The site on this SDR family oxidoreductase poses a problem of mixed chemistry: its helices expose leucines and isoleucines among aspartates, a glutamate and several lysines. A binder has to cover the nonpolar surface while accommodating charges of both signs.

Target sequence: MFNIKNKVVVITGGLGLLGNAFSMECARHGASVVIADLDDKKAKDTIERIKKETKNNNVLFQHCNITNKDDALALIDATLKKFGKIDALVNNAYPKNKNYGKKFEEVSFEDFCENINMHLGGYFLITKEVSKIMIKQNFGNVINLASIYGFSAPKFEIYEGTQMTMPVEYAAIKGAIINLTRYLAAYLGKYNIRVNSISPGGVFNDQPESFVRKYSKNVVLGGKMAATEDLTGILIFLLSDASKYMTGQNLVIDGGWTL

Starting minibinder, 83 residues: GFVFDYERFEALATADPDSDNAEWAEQMAELVEQLVENYPERPFLQYILDDIREYPTDSEFYGEFREEVASAVRQALRAIAAA

In silico complex, binder last:
């Protein structure tokens, strides 16, 4: 029931921090993995490492900007050519413009709209196109990466003394993804397509020590930020038949941060 | 060998949106069917063909549908040329 062997899993942003861990873990469990990302330079080495470490040769890279319809169509074509089906889509890519990361009062209307179009719009575009295939298959599974900041406010004092903030676009986007998950679950359920989201807490990625310390004080389990491997198990569960009766759900993996 | 009729495809892809949808669907399906027959390793072509045959020709959104089909066929042709 926890077996994902021979499932064909498309992961957007699959060369990023979480995407790399997701791709590796899916391949380790015998899935056929399609890594959709922009970073052609990382792709070859990452694919070779995954194949070597997992002994799974069913790993494909496809260049894909999730905001580009031609790239979405090419991703589908390449996946079907290589593996004959699409069992799952993991929406994990994190597109953003060059002005992303400014404090609330500094975010222009234009940048706010552009970042929503890229990130939320990209999730919509890829899901819409992939769902056409899943509908014909009468089977599908969509997992959306959301965030604790999709349903809870940041503790802004954590950012004091750093050049960081929690971007206002991110709150809007991740909140929308959580409810879009419910919408799509309700809409697509008649085609035997499940749609769920994962809302992680903060994942360690070499953030400033002061930030890590302040963030970690709010983590109930172990007092530290998540590692990528803290999130791979829930993904495997959501991809497997163990979760076959789950749809429309948002699974919070935050070590208790939002309590 | 098989030679895809790019000229006929482009004429259909840019056809008057007020032209008969059923005739458009029949002619486009004929072209895509040739692609399906000659590139069996590309299952996406069959999905395109099925869409053409199943989408209601009396839909008020048929103009947008024509554009979606044309985009999908162009992408498939680029992928074939790059192989």
């Amino acid at each position: 029931m926890f077996n994902i062997k021979n499932k064909v899993v498309v992961i957007t942003g699959g060369l990023g921090l979480l995407g790399n861990a997701f791709s590796m873990e899916c391949a380790r469990h015998g899935a056929s993995v399609v890594i959709a990302d922009l970073d052609d330079k990382k792709a070859k080495d990452t694919i070779e490492r995954i194949k070597k470490e997992t002994k799974n040769n069913n790993v494909l890279f496809q260049h894909c900007n999730i905001t580009n319809k031609d790239d979405a169509l090419a991703l589908i074509d390449a996946t079907l050519k290589k593996f004959g089906k699409i069992d799952a889509l993991v929406n994990n890519a994190y597109p953003k413009n060059k002005n992303y990361g400014k404090k609330f009062e500094e975010v222009s209307f234009e940048d706010f709209c552009e970042n929503i179009n890229m990130h939320l719009g990209g999730y919509f575009l890829i899901t819409k196109e992939v769902s056409k295939i899943m509908i014909k298959q009468n089977f599908g599974n969509v997992i959306n990466l959301a965030s604790i900041y999709g349903f809870s406010a940041p503790k802004f004092e954590i950012y004091e003394g750093t050049q960081m903030t929690m971007p206002v676009e991110y709150a809007a986007i991740k909140g929308a993804i959580i409810n879009l998950t419910r919408y799509l679950a309700a809409y697509l359920g008649k085609y035997n397509i499940r749609v769920n989201s994962i809302s992680p807490g903060g994942v360690f990625n070499d953030q400033p020590e002061s930030f890590v310390r302040k963030y970690s004080k709010n983590v109930v389990l172990g007092g530290k930020m998540a590692a990528t491997e803290d999130l791979t198990g829930i993904l495997i569960f959501l991809l497997s038949d163990a979760s076959k009766y789950m749809t429309g759900q948002n699974l919070v993996i935050d070590g208790g941060w939002t309590l | 060998g098989f030679v895809f009729d790019y000229e006929r495809f482009e004429a259909l892809a840019t056809a008057d949106p007020d032209s008969d949808n059923a005739e458009w669907a029949e002619q486009m399906a004929e072209l895509v069917e040739q692609l399906v027959e000659n590139y069996p390793e590309r299952p996406f072509l069959q999905y395109i063909l099925d869409d053409i045959r199943e989408y209601p020709t009396d839909s008020e959104f048929y103009g947008e549908f024509r554009e979606e089909v044309a985009s999908a066929v162009r992408q498939a042709l680029r992928a074939i040329a790059a192989a």

The structures and all effects on binding are computed, so they are plausible guesses from prediction rather than measurements. Each round makes one replacement in the parent, the best design so far, and compares the variant with it.

Round 1 makes Y47F in helix 3 of the binder, where the tyrosine rests against target L80, I133 and K136. In the Y47F variant, predicted recognition of the target is poorer than in the parent, so tyrosine stays. The variant has no reliably modelled position on the target. Only the hydroxyl is removed, which suggests that a polar tip suits this spot beside a lysine, though no specific hydrogen bond is evident.

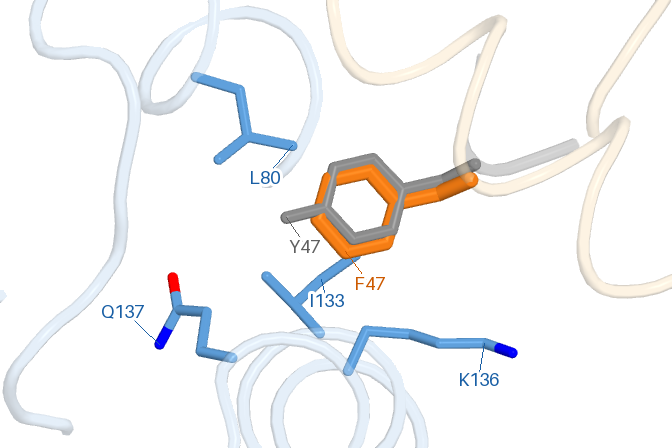
Y47F, with the old side chain in gray, the new one in orange, and target L80, I133, K136 and Q137 in blue. The close-ups each come from a single predicted structure, whose polar contacts are dashed; only those that persist from model to model count as bonds in the text.

Round 2 makes R78A in binder helix 4, replacing an arginine that forms a salt bridge with target D70. Owing to R78A, the complex is predicted to weaken greatly, and the replacement is dropped. The binder's placement becomes uncertain. Alanine gives up both length and positive charge near the aspartate, and either loss could be responsible.

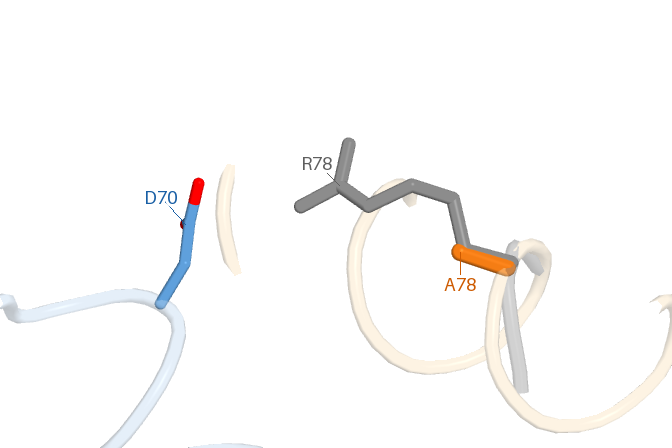
R78A near target D70, with the variant laid onto the parent's pose.

Round 3 turns to binder P43, a helix 3 proline lying against target L80. P43L is evaluated for its effect on binding, and the computed call is strongly unfavorable. Proline is kept. No dependable arrangement of the complex emerges; leucine may be too bulky here, or the rigid proline may help shape the beginning of the helix.

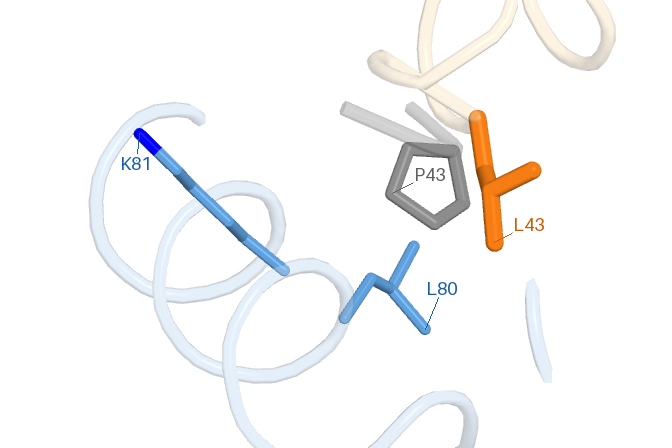
P43L with target L80 and K81.

Round 4 makes Y47I, returning to the binder tyrosine that covers target L80, I133 and K136. The modelled interface for Y47I is likely far worse than that of the parent, which stands. The prediction settles on no trustworthy contacts. Isoleucine fares worse than phenylalanine did, so hydrophobicity alone seems insufficient, and branching close to the backbone may fit poorly where a flat ring lay.

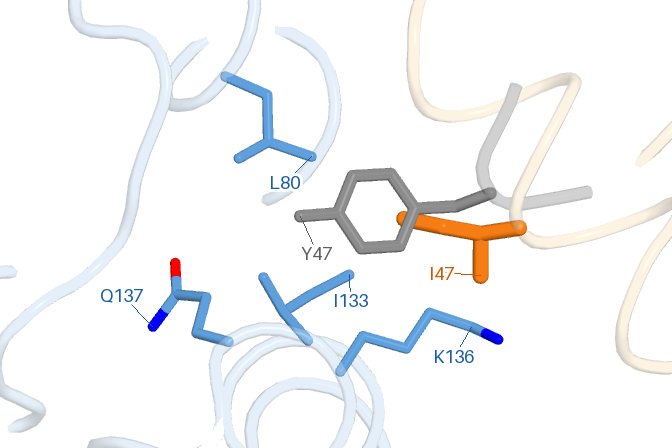
Y47I with target L80, I133, K136 and Q137.

Round 5 makes A76V in binder helix 4, where the alanine has no consistent contact with the target. Taken on its own, A76V appears to favor predicted binding by a large margin, and the variant becomes the parent. Valine now sits against target D77. Binder A72 gains contact with target L73, while binder Q75 trades target A74 for D70. The added methyl groups probably fill a gap and let the helix settle against the target.

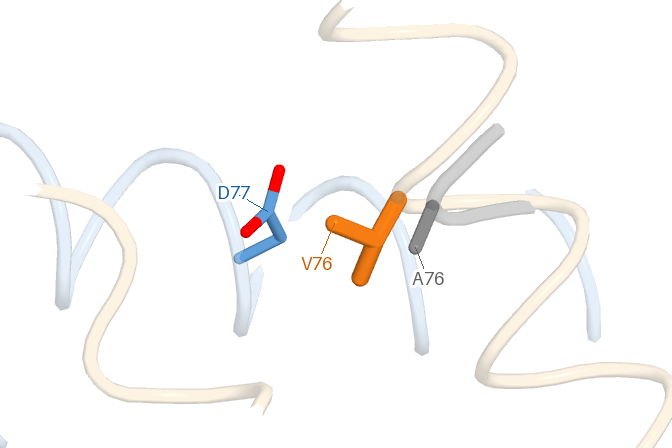
A76V with target D77.

Round 6 makes Q75V next door, where the binder glutamine leans on target D70 and L73. In the Q75V variant, predicted recognition improves over the parent, and both valines are carried forward. V75 keeps those partners and adds target A74, although a salt bridge between binder D51 and target K136 disappears. A compact nonpolar side chain plausibly matches the leucine and alanine better than a flexible amide does.

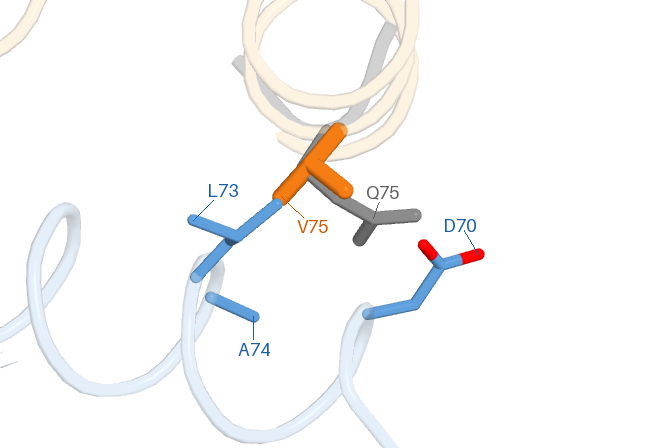
Q75V with target D70, L73 and A74.

Round 7 makes V76K, replacing the binder valine that touches target D77. With V76K, the complex is expected to weaken sharply, so valine remains. The variant cannot be placed on the target with confidence. Lysine could in principle pair with the aspartate, but this position probably has too little room for a long side chain whose charge is costly to bury.

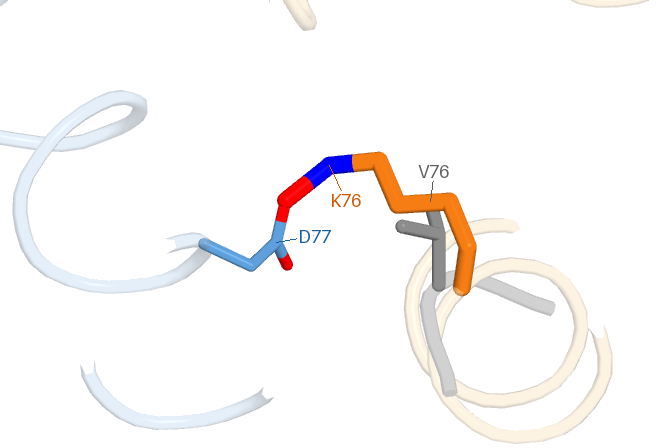
V76K with target D77.

Round 8 examines binder A72 in helix 4, which by now only grazes target L73. A72K is assessed for its effect on binding, and the predicted call is neutral, leaving the parent unchanged. The lysine lies along L73 but brings its charge near target K132. Binder E41 gains contact with target K81, and binder F44 loses target L73. The gains may simply offset the repulsion and lost packing.

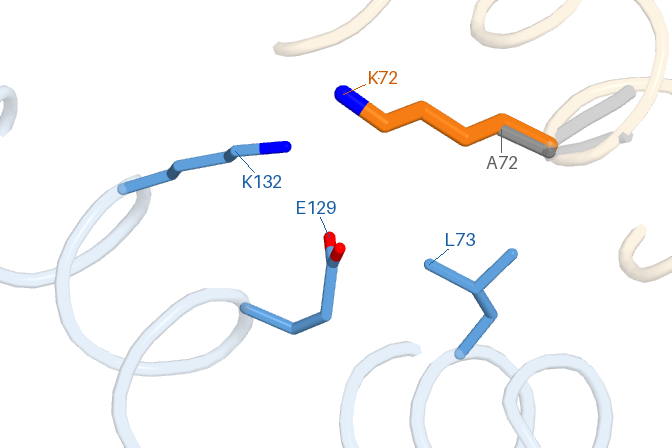
A72K with target L73, E129 and K132.

Round 9 makes S71T in binder helix 4, where the serine brushes target L73. The computed interface for S71T is likely about equal to that of the parent, and serine stays. Threonine makes only glancing contact with target D70 and L73, so its extra methyl group apparently covers too little surface to matter.

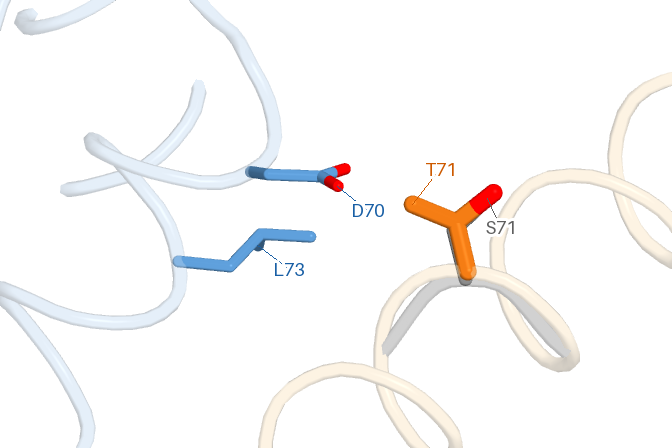
S71T with target D70 and L73.

Round 10 makes V75Y at the binder valine seated against target D70, L73 and A74. By itself, V75Y appears to disfavor predicted binding strongly, and it is set aside. Tyrosine contacts target L73, A74 and D77 and forms a hydrogen bond to D77. However, binder V76 loses its packing against D77, as does binder R42 against target K81. The large ring probably disturbs the surrounding fit by more than a hydrogen bond can repay.

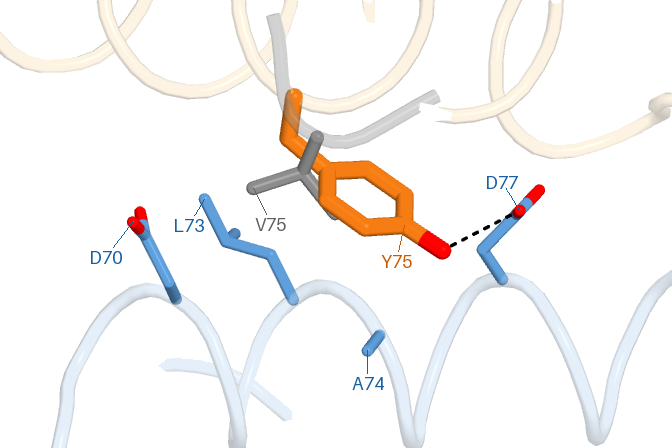
V75Y with target D70, L73, A74 and D77.

Round 11 makes S71V, again at the binder serine that just reaches target L73. In the S71V variant, modelled recognition is about equal to that of the parent, which is retained. Like threonine, valine only skims target D70 and L73. The position seems too peripheral for the polarity of a small side chain to count.

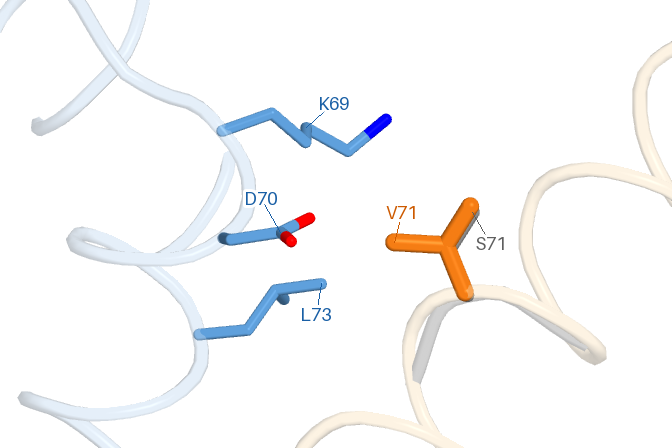
S71V with target K69, D70 and L73.

Round 12 makes R42E in the binder loop before helix 3. The arginine forms a salt bridge with target D77 and rests against target K81 despite their like charges. Owing to R42E, the complex is predicted to weaken, and arginine is kept. Glutamate touches and pairs with K81 but puts negative charge near D77. Binder P43 gains contact with K81, while binder V76 loses D77. Of these two target charges, the aspartate appears to be the more valuable partner.

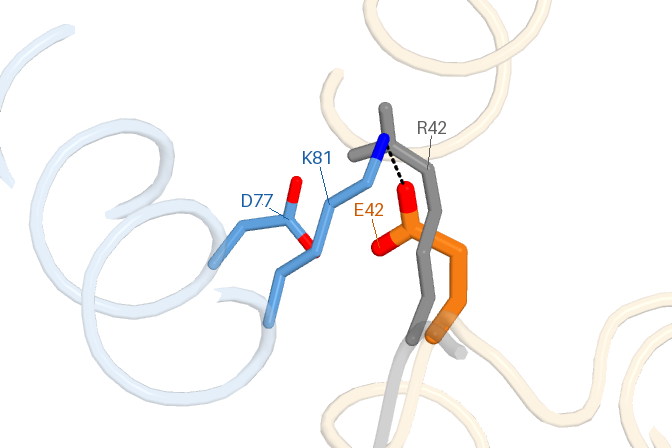
R42E with target D77 and K81.

Round 13 makes Y47G, removing the binder side chain that spans target L80, I133 and K136. The computed call on binding is unfavorable, and tyrosine stays. Glycine scarcely reaches K136, whose salt bridge passes from binder E54 to binder D51. Uncovered nonpolar surface and a more flexible helix are both plausible costs. The penalty is milder than for isoleucine, but the parents differ, so the two are not directly comparable.

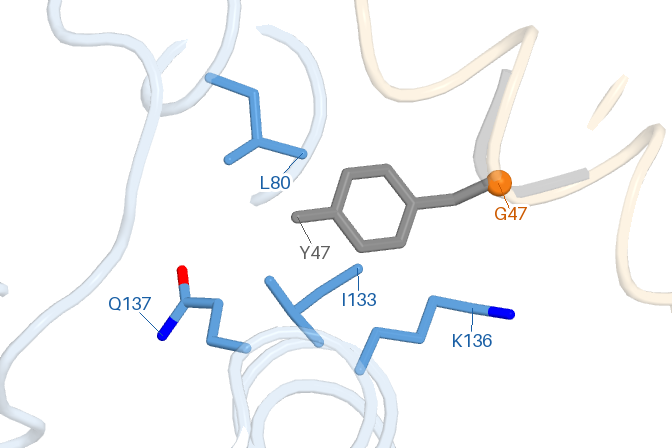
Y47G with target L80, I133, K136 and Q137.

Round 14 makes F44Y in binder helix 3, where the phenylalanine nestles among target L73, I76, D77, L80 and I133. The predicted interface for F44Y is likely on a par with that of the parent, and phenylalanine remains. Tyrosine keeps all those contacts except L73. The shared aromatic ring presumably does most of the work, with the hydroxyl tolerated.

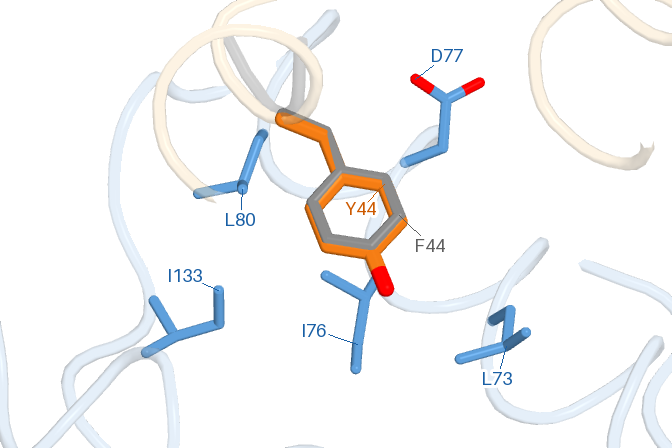
F44Y with target L73, I76, D77, L80 and I133.

Round 15 makes R78K at the binder arginine paired with target D70. Taken on its own, R78K appears neutral for predicted binding, so the parent stands. Lysine holds no persistent contact with the target, and the contacts therefore do not explain why it is tolerated when alanine was not. A positive charge in the vicinity may suffice, or the present parent, with its two valines, may depend less on this position.

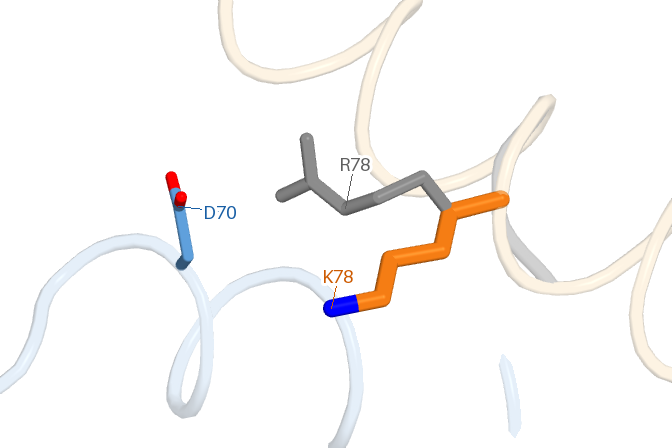
R78K with target D70.

Round 16 makes E41D in the binder loop, where the glutamate lightly touches target K81. With E41D, the complex is expected to hold about as well as before, and the replacement is not carried forward. Aspartate forms a salt bridge with K81. Such a pair at the rim probably earns little, because water already solvates both charges well.

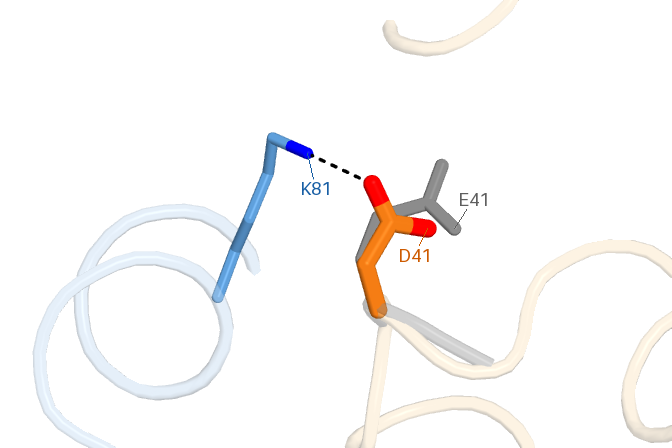
E41D with target K81.

Round 17 takes up binder A79 in helix 4, which has marginal contact with target D77. A79R is evaluated for its effect on binding, and the modelled call is neutral, so alanine stays. Arginine stretches across target A74, D77 and A78 and forms a salt bridge with D77. The added contacts bring no clear benefit, perhaps because ordering a long side chain has a cost and D77 already pairs with binder R42.

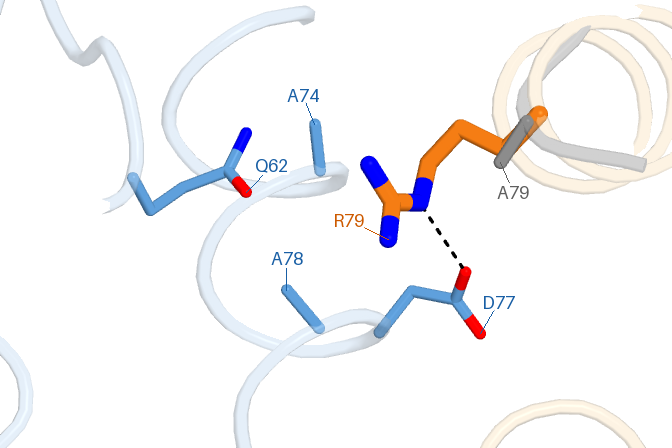
A79R with target Q62, A74, D77 and A78.

The best design in the series is the round 6 variant, carrying Q75V and A76V. It ranks far above the starting design, and its interface is predicted with confidence.

Final sequence: GFVFDYERFEALATADPDSDNAEWAEQMAELVEQLVENYPERPFLQYILDDIREYPTDSEFYGEFREEVASAVRVVLRAIAAA

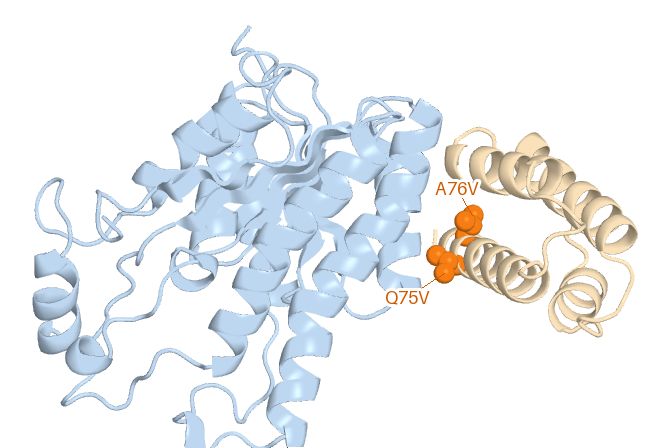
The whole final complex, with the target in pale blue, the binder in pale orange and the side chains that differ from the start as orange spheres.

The predictions favor a binder that covers the target's nonpolar patch with rings from helix 3. Binder position 44 takes phenylalanine or tyrosine against target I76, D77, L80 and I133. Binder position 47 prefers tyrosine to phenylalanine, isoleucine or glycine for covering target L80, I133 and K136, and position 43 prefers proline to leucine. On helix 4, they favor compact nonpolar side chains: valine at 75 against target D70, L73 and A74, and valine at 76 against target D77. A bulky ring at 75 or a lysine at 76 carries a large predicted penalty.

Around this core, the predictions favor positive charge facing the target's aspartates, with binder R42 near D77 and arginine or lysine at binder position 78 near D70. They argue against glutamate at 42 and alanine at 78. Binder E54 pairs with target K136, and binder E68 with target K69 and K132, though no round tests their worth. Binder positions 41, 71, 72 and 79 accept the replacements tried without a clear gain, so an extra salt bridge at the edge is not in itself expected to strengthen binding.